# Substitutions in an antibody Fv against an Actinomycetes ATP-binding protein

The target is an ATP-binding protein from Actinomycetes, possibly one domain of it.

Target sequence: MEIRIGITNTGRELSFETDEAAADVKKSVASALDSGATHVTFTDNKGNAFIVPTTGLAYVEIGTEESRRVGFVA

Starting Fv: VH: EVQLVESGGGLVQPGGSLKLSCAASGFTFSSDTINWVRQAPGKGLEWVARIYSKILSYDTYYADSVKDRFTISRDDSKNTAYLQMNNLKTEDTAVYYCARLFKQKGKKKTYWGQGTLVTVSS VL: QTVVTQEPSLTVSPGGTVTLTCGSSTGAVTGGNYPNWVQQKPGQAPRGLIGSTNSRLSGTPARFSGSLLGGKAALTLSGVQPEDEAEYYCLLAHSSYVVFGGGTKLTVL

Folding the sequences together gives this model.
Amino acid sequence: MEIRIGITNTGRELSFETDEAAADVKKSVASALDSGATHVTFTDNKGNAFIVPTTGLAYVEIGTEESRRVGFVA
Amino acid sequence: EVQLVESGGGLVQPGGSLKLSCAASGFTFSSDTINWVRQAPGKGLEWVARIYSKILSYDTYYADSVKDRFTISRDDSKNTAYLQMNNLKTEDTAVYYCARLFKQKGKKKTYWGQGTLVTVSS
Amino acid sequence: QTVVTQEPSLTVSPGGTVTLTCGSSTGAVTGGNYPNWVQQKPGQAPRGLIGSTNSRLSGTPARFSGSLLGGKAALTLSGVQPEDEAEYYCLLAHSSYVVFGGGTKLTVL
């Protein structure tokens, strides 16, 4: 499953593949926002960790291939 | 100075509709999660709905009591959140607050507006 | 249906100490529920006091402290002042849903 993270003030995007379920990734981000956490950590399927400040998040796109393909129809 | 200002309350008959607005000033709204909370006369606080920011693709959640009748939305370009209320019932009579309940970007703060009164009565 | 339970009313003398509690029908309250405490005085909008269990929010007097106690969230007021007479609500997060307690009316006599 692909994760895309928009970073504030740079227009840059982090992207990586994860074996985590989409619901678990969403819950992790929601929990960080609701707790007022300063950082959120993502793990890819190679064991790399991405530690992103919550103030640096512009978006977290948690996609399946079906969801992204629907976005290209228009 | 950070402010949340609700508007759009009023008197409406049962089965009617209203749209509430929550305008933010003094901060960047676009990264914040917004909640609606209501308080019936003489009663406690009841959570109504929330909308996450673009960080979580504007995902929405509703209390069971309002699900399928109320729709929360936001327009980040106007720094404003909305609550569309349809098929209103007398038990929806309350002061409606918009609030930042948990997170403030850069600080651990919460914010509440002053509220707007919705009266559902024949 | 998650229910968050608070004492309906409590009375304390000026200068006294009182503890308000906040329990959940789903089990013990933990930091993962992000307990928050809100004060409301008659005719006023609510005001946040404590976030994330024990973090005093901006403008909250030092006599207010938050904790977890016996599987509940707790708000302790030490050296209560007459202006502390108000309703106090707790709220808990359960996933992305929020549940308010019924509120505690604190009387200072």
């Amino acid at each position: 499953m692909e994760i895309r993270i928009g970073i504030t003030n740079t227009g840059r995007e982090l992207s990586f593949e994860t074996d985590e379920a989409a619901a678990d990734v969403k819950k992790s981000v929601a929990s960080a926002l609701d707790s007022g956490a300063t950082h959120v950590t993502f793990t890819d399927n190679k064991g790399n960790a991405f530690i992103v400040p919550t103030t640096g998040l512009a978006y977290v796109e948690i996609g399946t291939e079906e969801s992204r393909r629907v976005g290209f129809v228009a | 100075e950070v402010q949340l200002v609700e508007s759009g309350g009023g008197l409406v008959q049962p089965g009617g509709s209203l749209k509430l607005s929550c305008a933010a000033s003094g901060f960047t709204f676009s990264s914040d999660t917004i909640n609606w909370v209501r308080q019936a006369p003489g009663k406690g606080l009841e959570w109504v709905a929330r909308i996450y920011s673009k960080i979580l693709s504007y995902d929405t959640y509703y209390a069971d009591s309002v699900k399928d009748r109320f729709t929360i939305s936001r327009d980040d370009s106007k720094n404003t959140a909305y609550l569309q209320m349809n098929n209103l019932k007398t038990e929806d009579t309350a002061v409606y607050y918009c609030a930042r309940l948990f997170k403030q970007k850069g600080k651990k703060k919460t914010y509440w507006g002053q509220g707007t009164l919705v009266t559902v009565s024949s | 249906q998650t229910v968050v339970t608070q004492e309906p009313s409590l009375t304390v003398s000026p200068g006294g100490t009182v503890t308000l509690t906040c329990g959940s029908s789903t089990g013990a309250v933990t930091g993962g529920n992000y307990p928050n405490w809100v004060q409301q005085k008659p005719g006023q909008a609510p005001r946040g006091l404590i976030g994330s269990t024990n973090s005093r929010l901006s403008g909250t007097p030092a006599r207010f402290s938050g904790s977890l106690l016996g599987g509940k969230a707790a708000l302790t007021l030490s050296g209560v002042q007459p202006e502390d007479e108000a309703e106090y609500y707790c709220l808990l997060a359960h996933s992305s849903y929020v549940v308010f307690g019924g509120g505690t009316k604190l009387t200072v006599l």

All structures and binding outcomes here are computed predictions, with no experimental measurements behind them.

## 1. H:K103->P

Would H:K103->P tighten or loosen the grip on the target? (H: and L: mark the binder's heavy and light chains, each numbered sequentially; target residues have no prefix.)

Prediction: Tighten it. In CDR-H3, lysine only grazes target L33 and G36, while proline brushes L33, D34, S35 and G36. Such light contacts explain little, but proline's ring may steady the loop in a useful shape. This variant becomes the parent sequence, on which the next is built and judged.

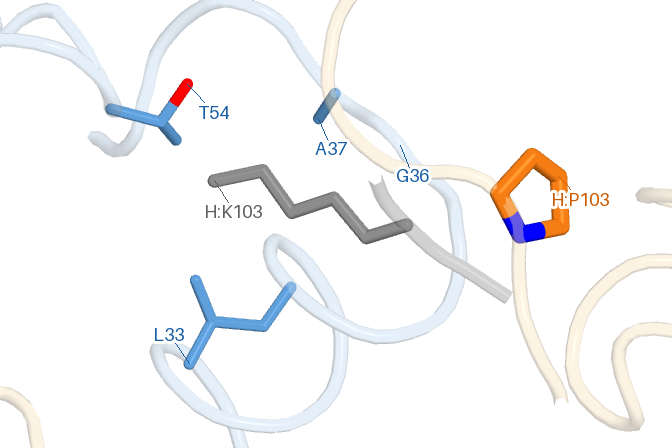
H:K103->P, with the old side chain gray, the new one orange, and target L33, G36, A37 and T54 blue. In every panel, a dashed line is a polar contact in that particular model; the text follows the consensus of the predictions, so the two can differ.

## 2. H:L56->D

Does H:L56->D render the binder less effective at binding the target?

Prediction: Yes, far less effective. This CDR-H2 leucine rests against V29, A30 and L33 on a target helix. With aspartate, the complex cannot be modelled reliably, plausibly because burying a charge against nonpolar side chains is costly. Leucine stays.

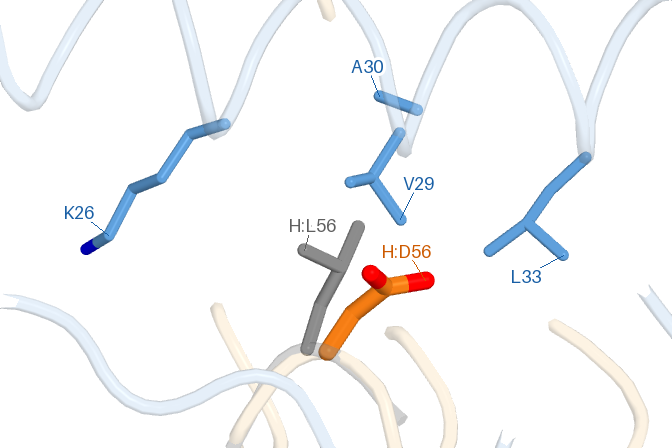
H:L56->D laid onto the parent's pose, beside target V29, A30 and L33.

## 3. H:I55->E

Claim: the H:I55->E variant is a better binder than the parent sequence. Agree or disagree?

Prediction: Disagree; it binds far worse. In CDR-H2, isoleucine nestles against target L33 and L57 and makes a backbone-to-backbone hydrogen bond with V60. The glutamate variant has no dependable pose. Its carboxylate probably suits those leucines poorly, and the substitution is dropped.

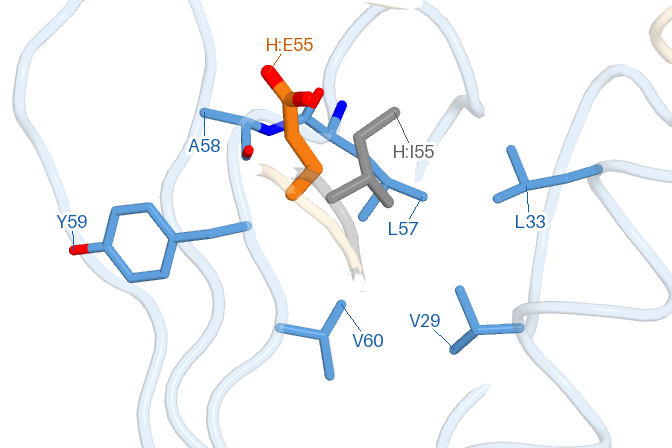
H:I55->E overlaid on the parent's pose, with target L33, L57 and V60.

## 4. H:I55->S

Which direction does binding move with H:I55->S?

Prediction: Sharply downward. Serine is uncharged, yet this variant also cannot be placed with confidence. A small polar side chain likely fails to replace isoleucine's packing against target L33 and L57, so avoiding a charge is not enough. The parent sequence keeps isoleucine.

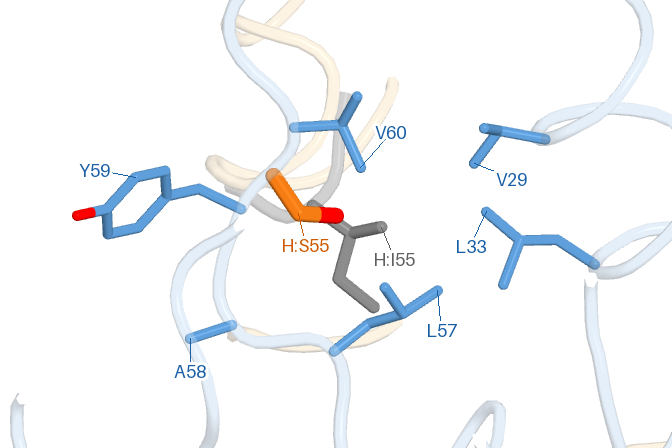
H:I55->S laid onto the parent's pose, near target L33, L57 and V60.

## 5. H:D59->E

Is H:D59->E likely to hurt the interaction with the target?

Prediction: Yes, it likely hurts a great deal. This CDR-H2 aspartate forms a salt bridge with target K26. Glutamate keeps the charge and adds just one methylene, yet the binding arrangement becomes uncertain. The contacts do not explain so large a loss. Aspartate is retained.

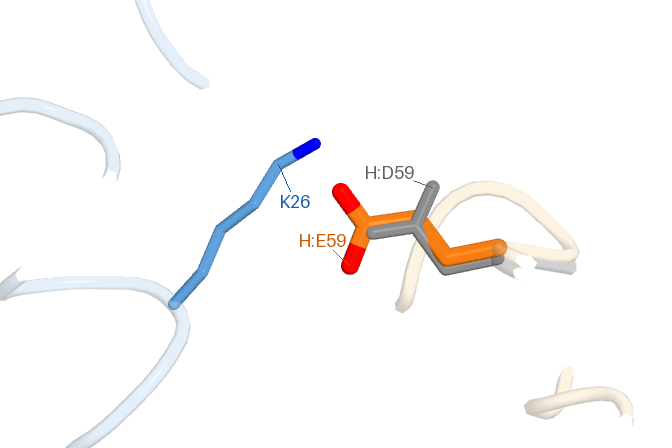
H:D59->E overlaid on the parent's pose, beside target K26.

## 6. H:F102->M

Would H:F102->M tighten or loosen the grip on the target?

Prediction: Neither, likely. At this CDR-H3 position, phenylalanine and methionine both lie against target D34. That suggests a sizeable nonpolar side chain can serve here without an aromatic ring. The parent sequence keeps phenylalanine.

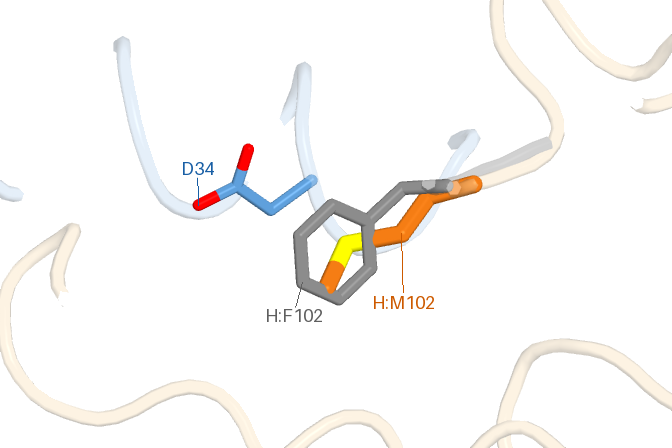
H:F102->M next to target D34.

## 7. H:R50->S

Does H:R50->S make the binder less effective?

Prediction: Yes, much less effective. In CDR-H2, arginine makes a salt bridge with target D34. Serine has neither the reach nor the positive charge to replace it, which may be why no convincing complex emerges. Arginine stays.

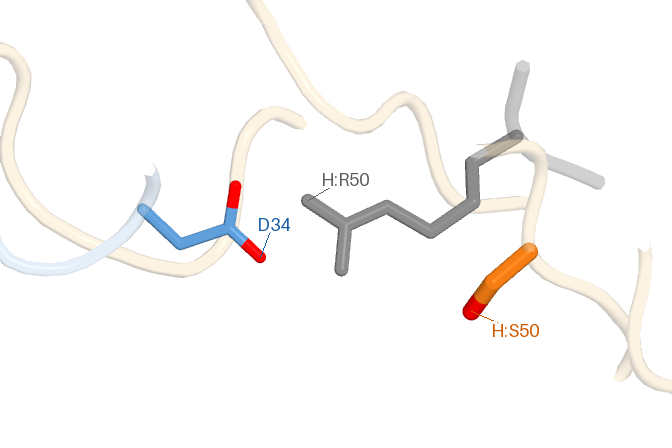
H:R50->S with target D34.

## 8. H:K54->Y

Claim: the H:K54->Y variant binds better than the parent sequence. Agree or disagree?

Prediction: Disagree; it binds much worse. This CDR-H2 lysine lies against Y59 on a target strand, whereas the tyrosine variant has no trustworthy pose. A flexible, positively charged side chain may suit the target's aromatic ring better than a second bulky ring does. The variant is set aside.

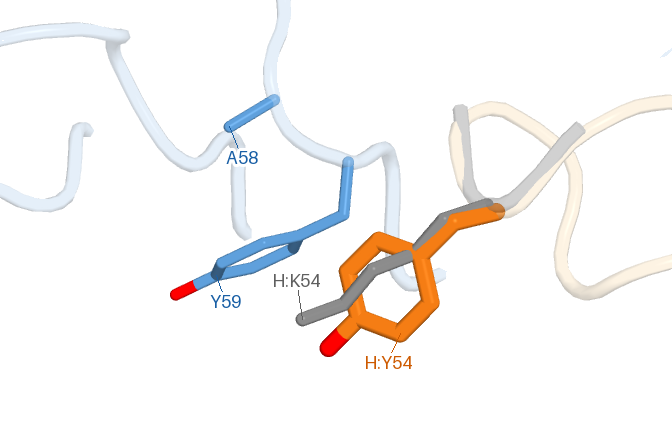
H:K54->Y with target A58 and Y59.

## 9. L:S52->R

Which direction does binding move with L:S52->R?

Prediction: Downward. In CDR-L2, serine hydrogen-bonds to the backbone of target S35, a residue that arginine only skims. Elsewhere, H:K105 gains contact with target G36, while H:F102 loses its packing on D34. The longer side chain may shift the neighbouring interface. Serine is kept.

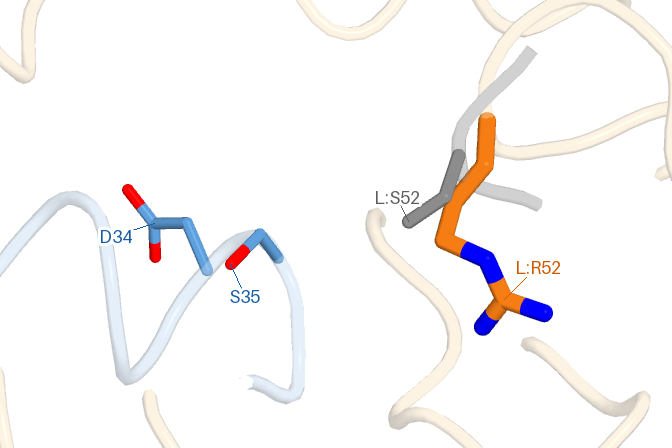
L:S52->R near target D34 and S35.

## 10. H:L56->Y

Could you say whether H:L56->Y is likely to hurt the interaction?

Prediction: Yes, it likely hurts badly. Leucine fits against target V29, A30 and L33, but with tyrosine the binder's placement is unreliable. Together with the aspartate result, this suggests a patch that prefers a nonpolar side chain of moderate size. The parent sequence is unchanged.

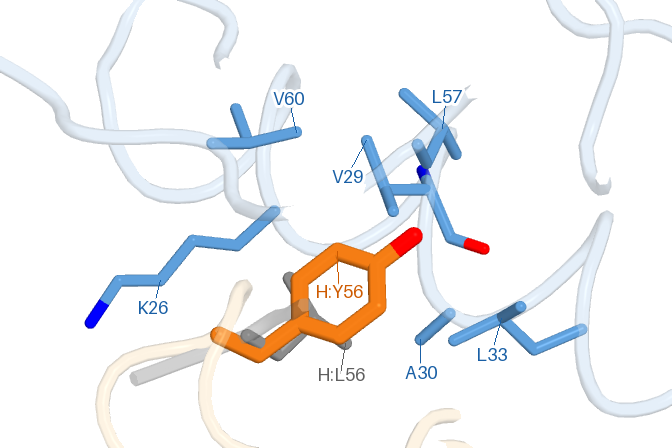
H:L56->Y laid onto the parent's pose, with target V29, A30 and L33.

## 11. H:D59->E and H:K105->P

Would H:D59->E together with H:K105->P tighten or loosen the grip?

Prediction: Neither, likely. Here H:E59 keeps aspartate's salt bridge with target K26 and also packs against it. In CDR-H3, H:K105 contacts target T55, whereas H:P105 settles against G36, A37, T38 and T54.

Since H:D59->E alone fares far worse on the same parent, proline appears to compensate, perhaps through this broader contact. It is not tested alone, and neither substitution is carried forward.

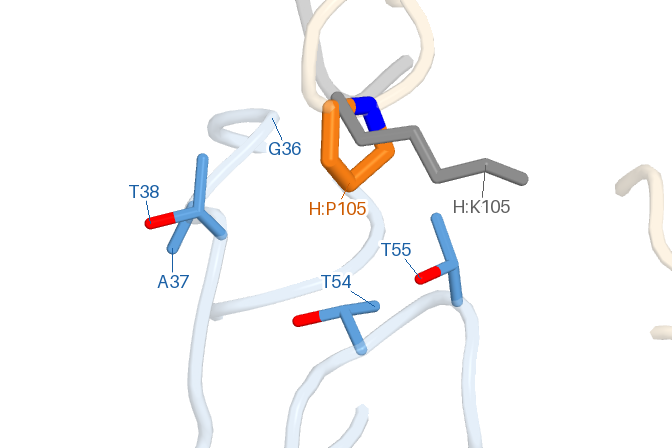
H:K105->P with target G36, A37, T38, T54 and T55.

## 12. H:L56->Y and L:Y34->E

Do H:L56->Y and L:Y34->E together render the binder less effective?

Prediction: Yes, far less effective. In the parent sequence, H:L56 covers target V29, A30 and L33, while L:Y34 in CDR-L1 hydrogen-bonds to S31 and rests on S31, D34 and S35. The double variant yields no reliable complex. H:L56->Y alone already causes a large predicted loss, so the effect of L:Y34->E cannot be separated. Both are dropped.

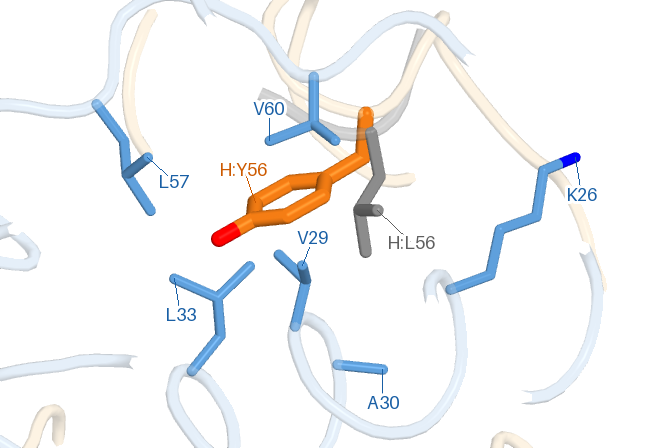
H:L56->Y overlaid on the parent's pose, near target V29, A30 and L33.

## 13. L:Y34->H

Claim: the L:Y34->H variant is a better binder than the parent sequence. Agree or disagree?

Prediction: Agree, it binds better. Like tyrosine, histidine hydrogen-bonds to target S31 and sits against S31, D34 and S35. The unchanged contacts do not explain the gain, though a smaller polar ring may fit this polar end of the helix more comfortably. The substitution joins H:K103->P in the parent sequence.

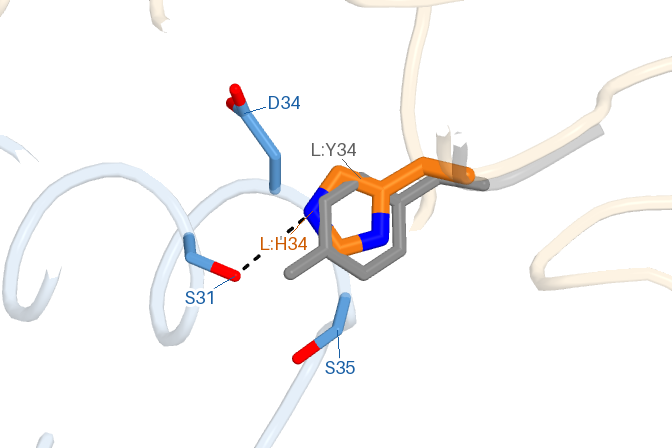
L:Y34->H beside target S31, D34 and S35.

## 14. L:S52->R

With L:H34 now in place, which direction does binding move with L:S52->R?

Prediction: Downward. This time arginine preserves serine's hydrogen bond to the backbone of target S35 and also packs against that residue. A lost hydrogen bond therefore cannot explain both arginine results; its bulk or charge may be the common problem. Serine stays.

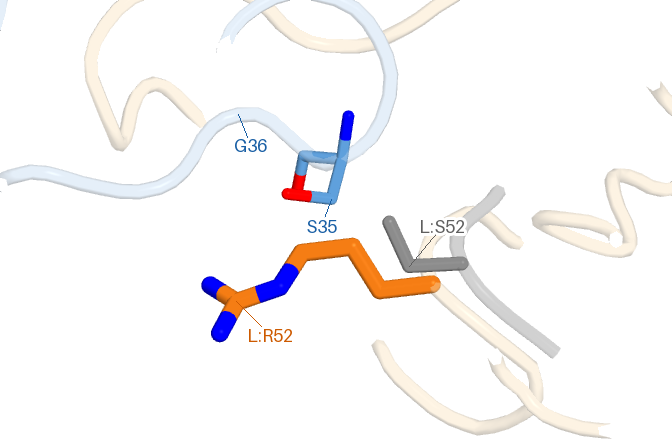
L:S52->R near target S35 and G36.

## 15. H:I55->W

Is H:I55->W likely to hurt the interaction with the target?

Prediction: Yes, it likely hurts severely. In this parent, isoleucine contacts target L33 and L57, and its backbone hydrogen-bonds with those of A58 and V60. Tryptophan leaves the pose unresolved. Although hydrophobic, it may be too large to let the backbones meet. Isoleucine is retained.

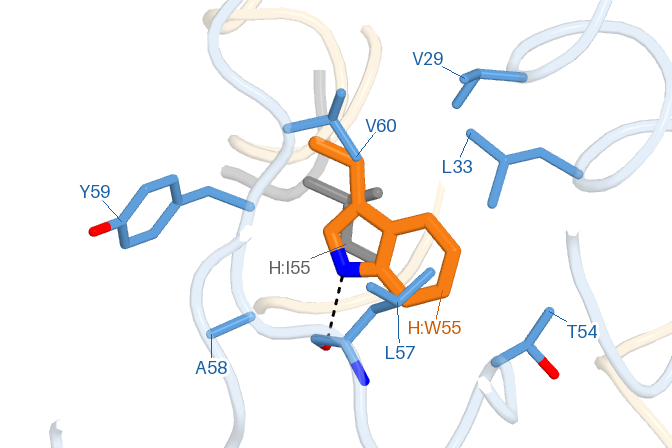
H:I55->W laid onto the parent's pose, with target L33, L57, A58 and V60.

## 16. H:K54->R and H:K105->S

Would H:K54->R together with H:K105->S tighten or loosen the grip?

Prediction: Tighten it. H:R54 keeps lysine's positive charge and its packing against target Y59. In this parent, H:K105 only brushes target G36, A37 and T54; serine touches these just as lightly, along with T38 and T55. These small changes offer no clear explanation, and neither substitution can be credited alone. Both are carried forward.

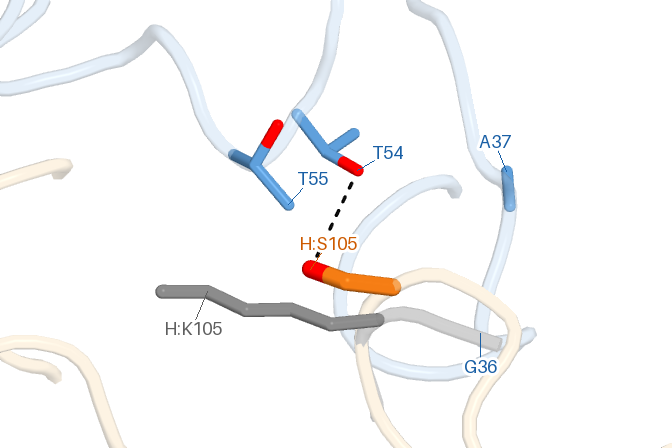
H:K105->S near target G36, A37, T54 and T55.

## What this target wants from a binder

The best design overall is variant 16, which carries H:K54->R, H:K103->P, H:K105->S and L:Y34->H. It is confidently modelled and predicted to bind far better than the start.

Final Fv: VH: EVQLVESGGGLVQPGGSLKLSCAASGFTFSSDTINWVRQAPGKGLEWVARIYSRILSYDTYYADSVKDRFTISRDDSKNTAYLQMNNLKTEDTAVYYCARLFPQSGKKKTYWGQGTLVTVSS VL: QTVVTQEPSLTVSPGGTVTLTCGSSTGAVTGGNHPNWVQQKPGQAPRGLIGSTNSRLSGTPARFSGSLLGGKAALTLSGVQPEDEAEYYCLLAHSSYVVFGGGTKLTVL

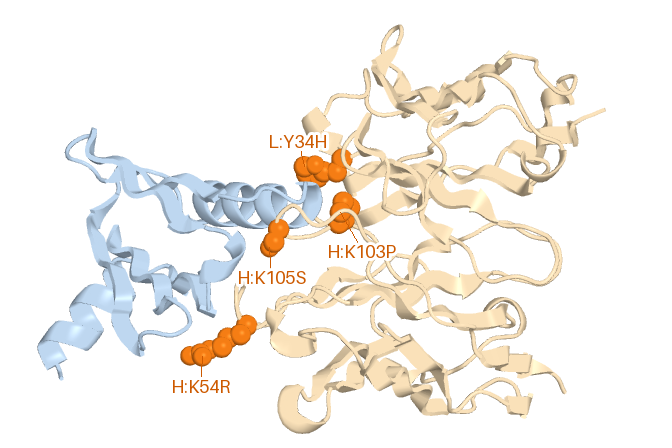
The whole final complex, with the target pale blue, the binder pale orange and side chains that differ from the start as orange spheres.

In CDR-H2, the predictions favor medium-sized aliphatic side chains: H:I55 against target L33 and L57, with its backbone bonded to V60, and H:L56 against V29, A30 and L33. Around them, they favor salt bridges from H:R50 to target D34 and from H:D59 to K26, plus a long, positive side chain at H:54 against Y59. H:Y52, never varied, adds modelled packing on target A30 and L33 and a hydrogen bond to D34.

Near the end of the target helix, they favor histidine at L:34, a small hydrogen-bonding serine at L:52, phenylalanine or methionine at H:102, and proline at H:103. In the final model, the backbones of H:P103 and H:G106 both hydrogen-bond to that of target G36. Serine at H:105 is supported only alongside H:R54.

The predictions argue against acidic or bulky aromatic residues at H:55 and H:56, serine at H:50 or H:55, tyrosine at H:54, arginine at L:52, and glutamate at H:59 as a lone substitution.